User: The target is the restriction system protein Mrr-like N-terminal domain-containing protein from a Clostridium species.

Target sequence: MTISSSDIKKIINAYMPRQKWVSITDIQSLVKTHYSLSKEDEMPHTNTRPNNYPLWKHRIQGVLSNLKANGVIQHDIENNEYFLI

Starting antibody Fv, numbered sequentially along each chain: VH: QVQLVQSGAEVKKPGSSVKVSCKASGGTLSNYAISWVRQAPGQGLEWMGGIASIFDIINYAQKFQGRVTITADESTSTAYMELSSLRSEDTAVYYCARLPNEDYDPYGDYNYNDGIWGQGTTVTVSS VL: QSALTQPASVSASPGQSITISCTGTSSDSRRFNDVSWYQQHPGKAPKLLIFDVSKRPSGVSHRFSGSKSGNTASLTISGLQAEDEADYYCASLWPGNILVFGTGTKVTVL

Co-folded model of the target and the binder:
């Protein structure tokens, strides 16, 4: 059983600070705090960058990309930080 | 392939309202942002407002605040824009547009969904 | 939200390169990102050329490139061709699903 995109969206909606820049590391910590990650979630994803990037972190990037495209969040690529309104 | 299909052209009298529909064909509006944009003859693109059903976000351009209502029906994959108290300067082509989306699926495959525009709906406001 | 500032027109001969600027007014230039560029030929719906500052959708010529520095985004069209004669609009996506368009630039191929 692995974390879903829906689970990640709910965690971000509920717990990510709004109106401030939040690092990818802090977003990852929010997910770990609010979801019991399985061994399958920690398995490397074969098509990740960098190599051995775990599935749950990859799914977080997918969710953040979707939220950005929907005008929910902004991404500062240089600092790898996100701004939730 | 997903297409945005808008309702047909309308001729309206001043003071009335118009409601334009925008249906996603071959896909869904879930998890996408839809913007409504108009273009008066010979003029530029003007954002009117938008809806992102994720996180229940709806916003309107200040110019249209109070006259525009944007809604979506996810069960029919259709977005709507209603503009009230029409005037002659509201004569324009009205577009819906879905913003581009990037995602990585659980297997790491890159998914890209192009931003797409509806065909446009001509609204003419005349006496 | 104020429209993004673009030059009203730019012209050049076939084969030349042009750059169209798009200037925002954000006090935090990190908030001026997620810039897109649209091409519009007369009587047609706009077509996406560039999204997320510099990303090119499939099917869009490599002659189109995008960049950003501070509060200014730029579209570069290299190897200008007759078919590039059109109107060009930038747009910036702000939090809250707010899309701010530029004033538009008419490109004329001489």

None of these binders has been made or tested, so all structures and binding effects are computed predictions.

Using H: and L: for the heavy and light chains and no prefix for the target, what does H:E102D + H:P106D + L:W94P do?

Reply: It performs about the same as the starting design in silico. CDR-H3 gets a shorter acid and an aspartate in place of a proline, while CDR-L3 trades tryptophan for proline. Neither design can be placed reliably on the target, so there are no contacts to compare. The starting design remains the best so far.

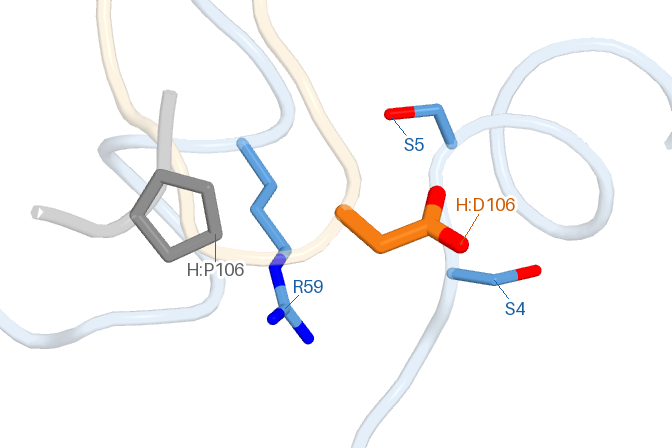
H:P106D near Ser4, Ser5 and Arg59, with the old binder laid onto the new pose, the old side chain gray, the new one orange and target residues blue. These views use one predicted model apiece and draw its polar contacts as dashes; the text follows the consensus of the predictions, so the two can differ.

User: What about H:D105N + H:G108R?

Reply: Predicted binding is essentially unchanged. These substitutions remove a negative charge from CDR-H3 and add a positive one, but the binding position stays uncertain. Neither is kept.

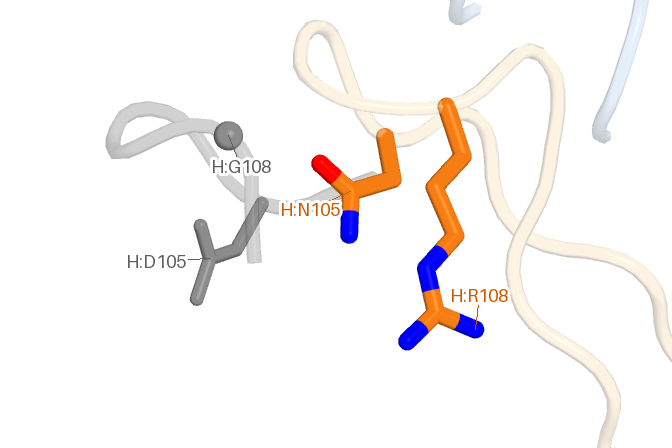
H:D105N + H:G108R, with the old binder laid onto the new pose and no target residue close enough to draw.

User: How does H:L99R fare?

Reply: This mutant outperforms the starting design in silico and becomes the best design so far. With leucine at the base of CDR-H3, the antibody has no well-defined position on the target. With arginine it does, and H:Arg99 hydrogen bonds to the backbone of Ala69. A long hydrogen-bond donor plausibly suits this spot near the end of a helix, where backbone carbonyls tend to be exposed and leucine's side chain cannot pair with them.

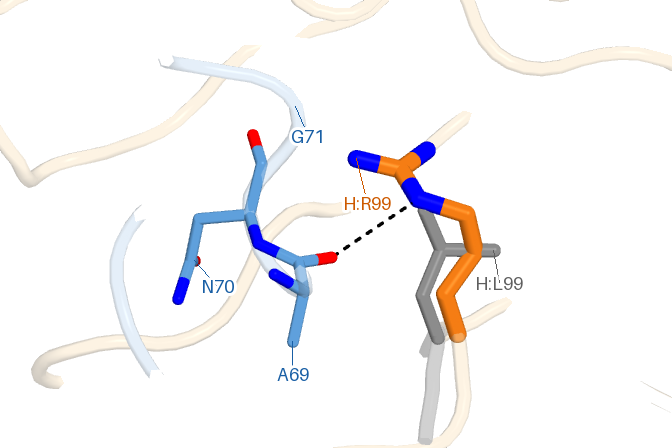
H:L99R beside Ala69, Asn70 and Gly71.

User: And H:E102D + L:N33R on top of that?

Reply: It is expected to bind about as well as the best design so far, and is not carried forward. The backbone of H:Glu102 hydrogen bonds to Ser65, whereas the aspartate only rests against that residue. In CDR-L1, L:Asn33 bonds to the backbone of His75, but the longer arginine merely grazes Trp21 and residues 74 to 76. A new hydrogen bond from H:Tyr104 to His58 may help offset these losses.

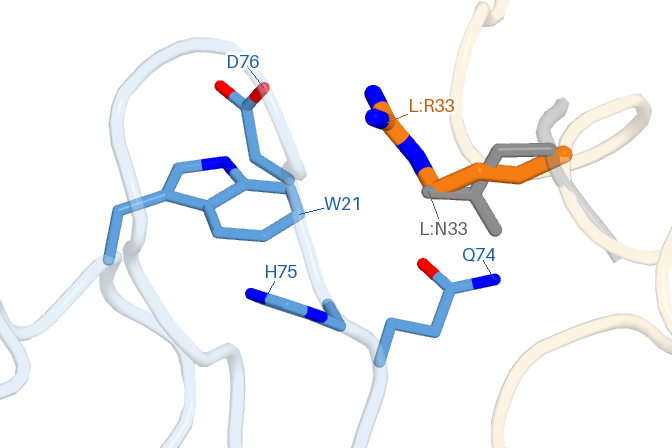
L:N33R beside Trp21, Gln74, His75 and Asp76.

User: What happens with H:D103G + H:D105A + L:N97F?

Reply: The combination is predicted to weaken binding and is set aside. In the best design so far, H:Asp103 lightly touches Gly62, Ser65 and Asn66, H:Asp105 brushes His58, and L:Asn97 in CDR-L3 shares a backbone-to-backbone hydrogen bond with Gly71. The mutant no longer has a dependable binding position. A more flexible CDR-H3 or a bulky ring near Gly71 could be responsible, but the three effects cannot be separated.

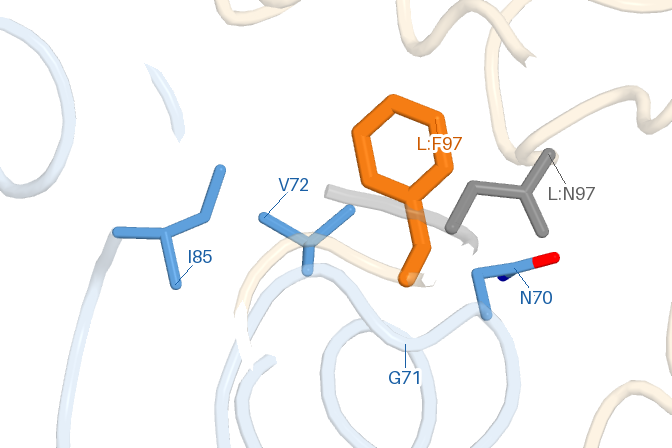
L:N97F near Asn70, Gly71, Val72 and Ile85.

User: What does H:P106D do as a single substitution?

Reply: It is predicted to strengthen binding, giving a new best design so far. The proline simply lies against Arg59. Aspartate keeps that contact, reaches Ser4, and hydrogen bonds to both the side chain and backbone of Ser5, while its own backbone bonds to Arg59. H:Asp103 also gains a hydrogen bond to Asn66.

A small acid probably fits well between serines and a positive arginine. The same substitution brought no gain in the first mutant, so its value seems to depend on the rest of the design, perhaps on H:Arg99.

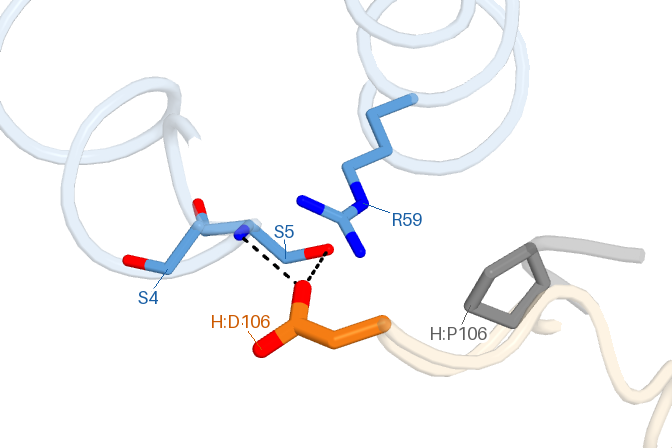
H:P106D with Ser4, Ser5 and Arg59, the old binder laid onto the new pose.

User: How about H:N31D + H:F55Y + H:N101R?

Reply: This is expected to be a stronger binder, and all three substitutions enter the best design so far. In CDR-H2, H:Phe55 sits against Lys9, Ile12, Asn13, Leu67 and Val72. Tyrosine leaves Ile12 and Asn13, adds contact with Asn66 and Asn70, and hydrogen bonds to Lys9 and Asn66. Its ring and hydroxyl appear to suit this partly greasy, partly polar patch.

H:Arg101 in CDR-H3 gives up the asparagine's hydrogen bond to Asn70 and leans on Ala69, while position 31 in CDR-H1 only skims Asn70 either way. Elsewhere, H:Ala52 meets Asn70, H:Tyr110 meets Arg49, and the H:Asp105 backbone bonds to His58. The gain cannot be assigned to any one substitution.

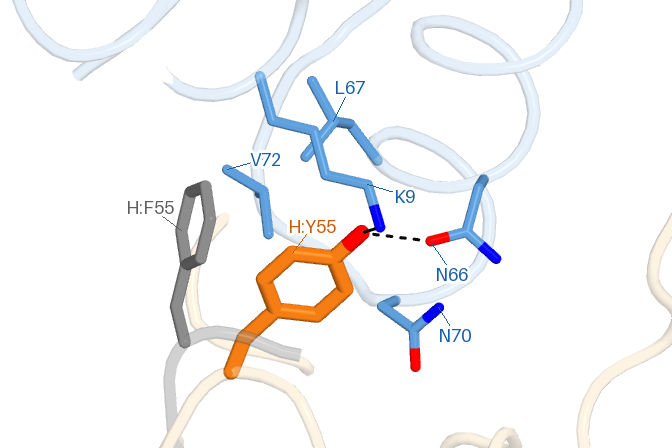
H:F55Y among Lys9, Asn66, Leu67, Asn70 and Val72, with the old binder laid onto the new pose.

User: What if that position changes again, with H:Y55L?

Reply: A much weaker binder is expected, so tyrosine stays. Leucine loses both hydrogen bonds and retains contact only with Val72. The recently gained contacts of H:Ala52, H:Asp105 and H:Tyr110 disappear too. Hydrophobicity alone seems insufficient here, since leucine lacks both the ring's reach and the hydroxyl.

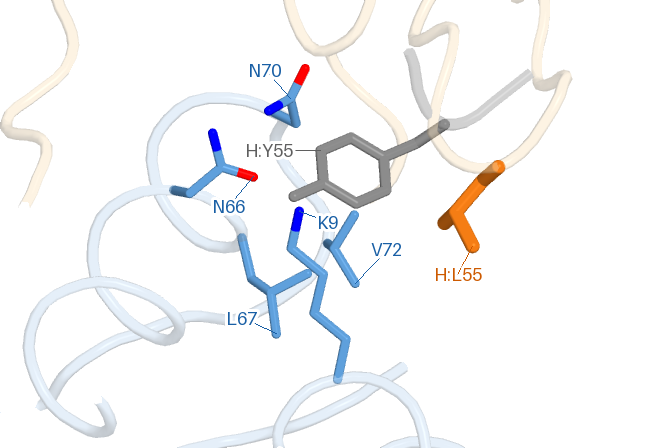
H:Y55L near Lys9, Asn66, Leu67, Asn70 and Val72.

User: What is the effect of L:R30M?

Reply: In silico it is level with the best design so far, and it is not adopted. L:Arg30 in CDR-L1 lies against Trp21 and forms salt bridges with Asp76 and Glu81. Uncharged methionine keeps only a faint touch on Trp21. However, neighboring L:Arg31 takes over both salt bridges, which may explain why the loss is tolerated.

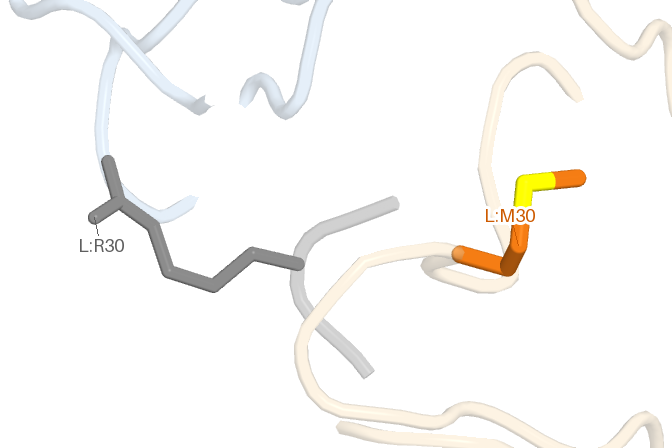
L:R30M, with the old binder laid onto the new pose and no target residue close enough to draw.

User: And H:E102D + L:N97M?

Reply: This mutant underperforms by a wide margin in silico and is dropped. H:Asp102 again lacks the backbone hydrogen bond to Ser65. L:Asn97, which now only brushes Asn70 and Gly71, gives way to a methionine whose backbone bonds to Gly71. Other links break, including H:Tyr55 to Lys9 and H:Gly108 to His58. H:E102D appeared in two neutral mutants, which casts suspicion on the methionine, though its own contacts do not explain the drop.

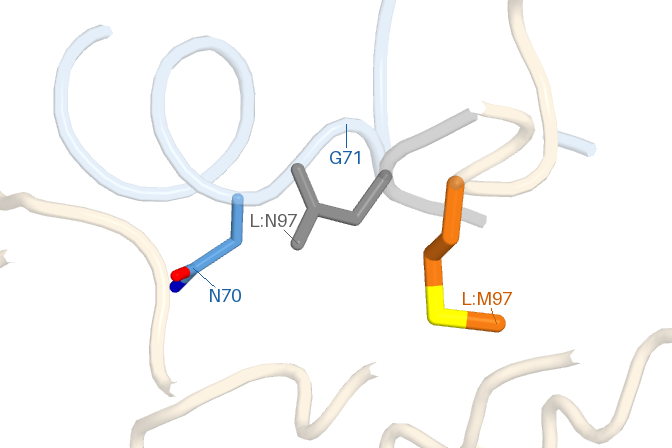
L:N97M beside Asn70 and Gly71.

User: How does H:Y107M compare?

Reply: Little change in binding is predicted, and the best design so far stands. The CDR-H3 tyrosine rests on His45, while methionine makes only glancing contact with His45 and Asn47. The H:Gly108 bond to His58 goes, and L:Asp52 gains contact with Ile77. The ring appears dispensable.

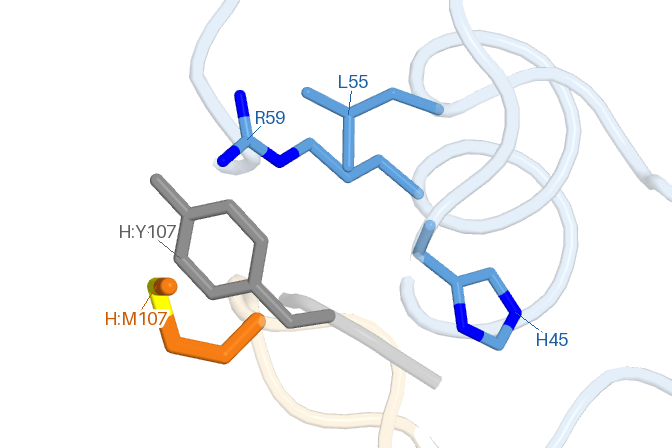
H:Y107M near His45, Leu55 and Arg59.

User: What about H:S53Q + H:Y112S?

Reply: The mutant neither outperforms nor underperforms in silico, and is not kept. Position 53 in CDR-H2 and position 112 in CDR-H3 make no persistent target contact before or after, which probably explains why their size can change with so little effect.

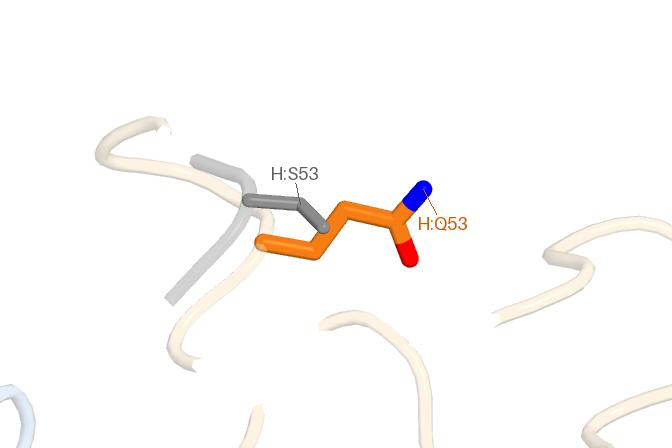
H:S53Q, with no target residue close enough to draw.

User: What does H:D109H + L:N33T do?

Reply: It outperforms the best design so far in silico and takes its place. In CDR-H3, H:Asp109 hardly reaches Asn47, whereas H:His109 hydrogen bonds through its backbone to His58, as H:Gly108 did before. L:Thr33 settles against His75 and Asp76, which the asparagine by this stage only grazes.

Compact threonine may fit this strand more snugly, and histidine may help shape the loop, but neither is evaluated alone. The H:Tyr55 bond to Lys9 is lost despite the gain, suggesting that it is not essential.

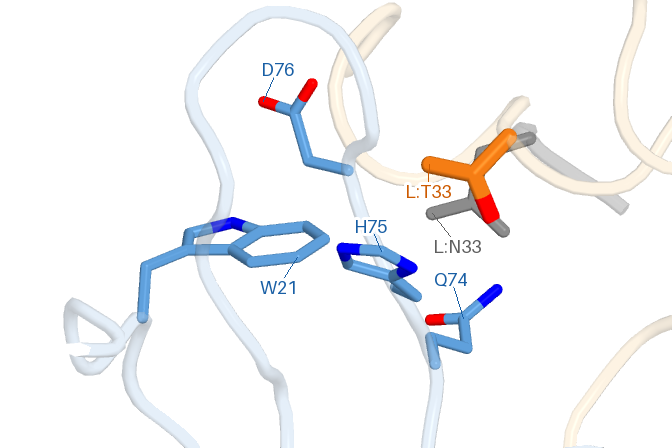
L:N33T beside Trp21, Gln74, His75 and Asp76.

User: And H:Y55F + H:Y112S + L:N97M?

Reply: Binding is predicted to weaken sharply, so none is retained. Without the hydroxyl, H:Phe55 loses the bond to Asn66 and the contact with Asn70. It stays on Leu67 and Val72 but moves toward Ile12, Asn13 and Leu84. The antibody's position shifts, parting H:Arg101 from Ala69 and H:Tyr104 from Gln61.

L:Met97 sits against Gly71 and bonds to its backbone, while H:Ser112 stays clear of the target. The hydroxyl may help hold the antibody in place, but the methionine could also cause the decline.

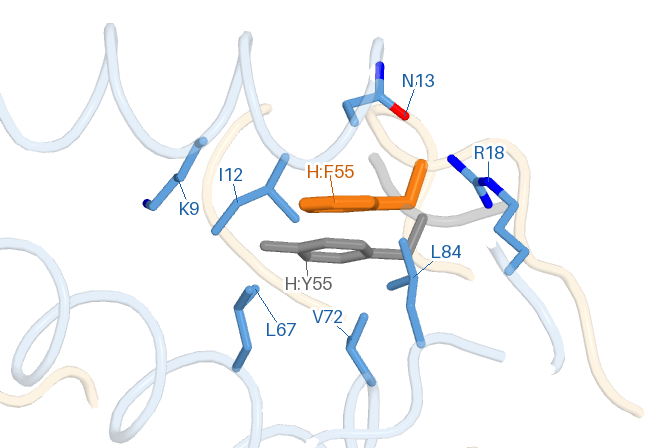
H:Y55F with Lys9, Ile12, Asn13, Leu67, Val72 and Leu84, the old binder laid onto the new pose.

User: How does H:I57S + L:N97M fare?

Reply: It is expected to be a far weaker binder and is discarded. H:Ile57 in CDR-H2 lightly touches Asn70, Gly71 and Val72, and the smaller serine loses that contact. L:Met97 skims Asn70 and Gly71 just as asparagine does, and H:Ala52 leaves Asn70. These small changes do not account for so large a drop. L:N97M is common to three large predicted losses, although it never appears alone.

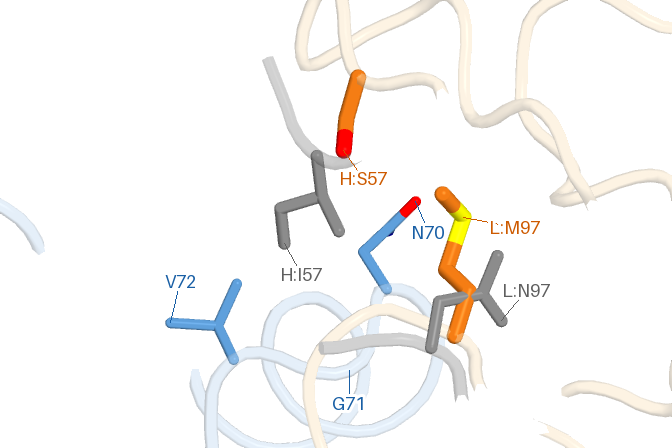
L:N97M + H:I57S near Asn70, Gly71 and Val72.

User: Which design is best overall, and what does this target want from a binder?

Reply: The best carries H:N31D + H:F55Y + H:L99R + H:N101R + H:P106D + H:D109H + L:N33T. It far outperforms the starting design in silico, with moderate confidence in the modelled interface.

Final sequence: VH: QVQLVQSGAEVKKPGSSVKVSCKASGGTLSDYAISWVRQAPGQGLEWMGGIASIYDIINYAQKFQGRVTITADESTSTAYMELSSLRSEDTAVYYCARRPREDYDDYGHYNYNDGIWGQGTTVTVSS VL: QSALTQPASVSASPGQSITISCTGTSSDSRRFTDVSWYQQHPGKAPKLLIFDVSKRPSGVSHRFSGSKSGNTASLTISGLQAEDEADYYCASLWPGNILVFGTGTKVTVL

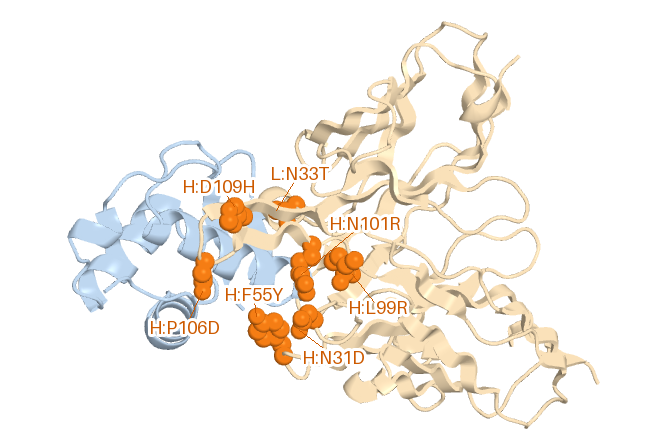
The whole final complex, with the target pale blue, the binder pale orange and side chains that differ from the start as orange spheres.

The predictions favor a heavy chain that follows the helix from His58 to Asn70. The clearest preferences are arginine at H:99 beside Ala69, aspartate at H:106 pairing with Ser5 and Arg59, and tyrosine at H:55, bonding to Asn66 while covering Leu67, Asn70 and Val72. H:Tyr104 lies along that helix, supported by backbone hydrogen bonds from H:Glu102 to Ser65 and from H:Asp105 and H:His109 to His58.

On the light chain, the modelled interface uses an arginine at L:30 or L:31 facing Asp76 and Glu81, a compact L:Thr33 against His75, and L:Asp52 paired with Lys68. Positions H:53, H:107 and H:112 tolerate the changes tried.

The predictions argue against leucine at H:55 and, less directly, phenylalanine there. They also favor keeping asparagine at L:97, since every mutant with a large hydrophobic side chain at that position underperforms, though always alongside other substitutions.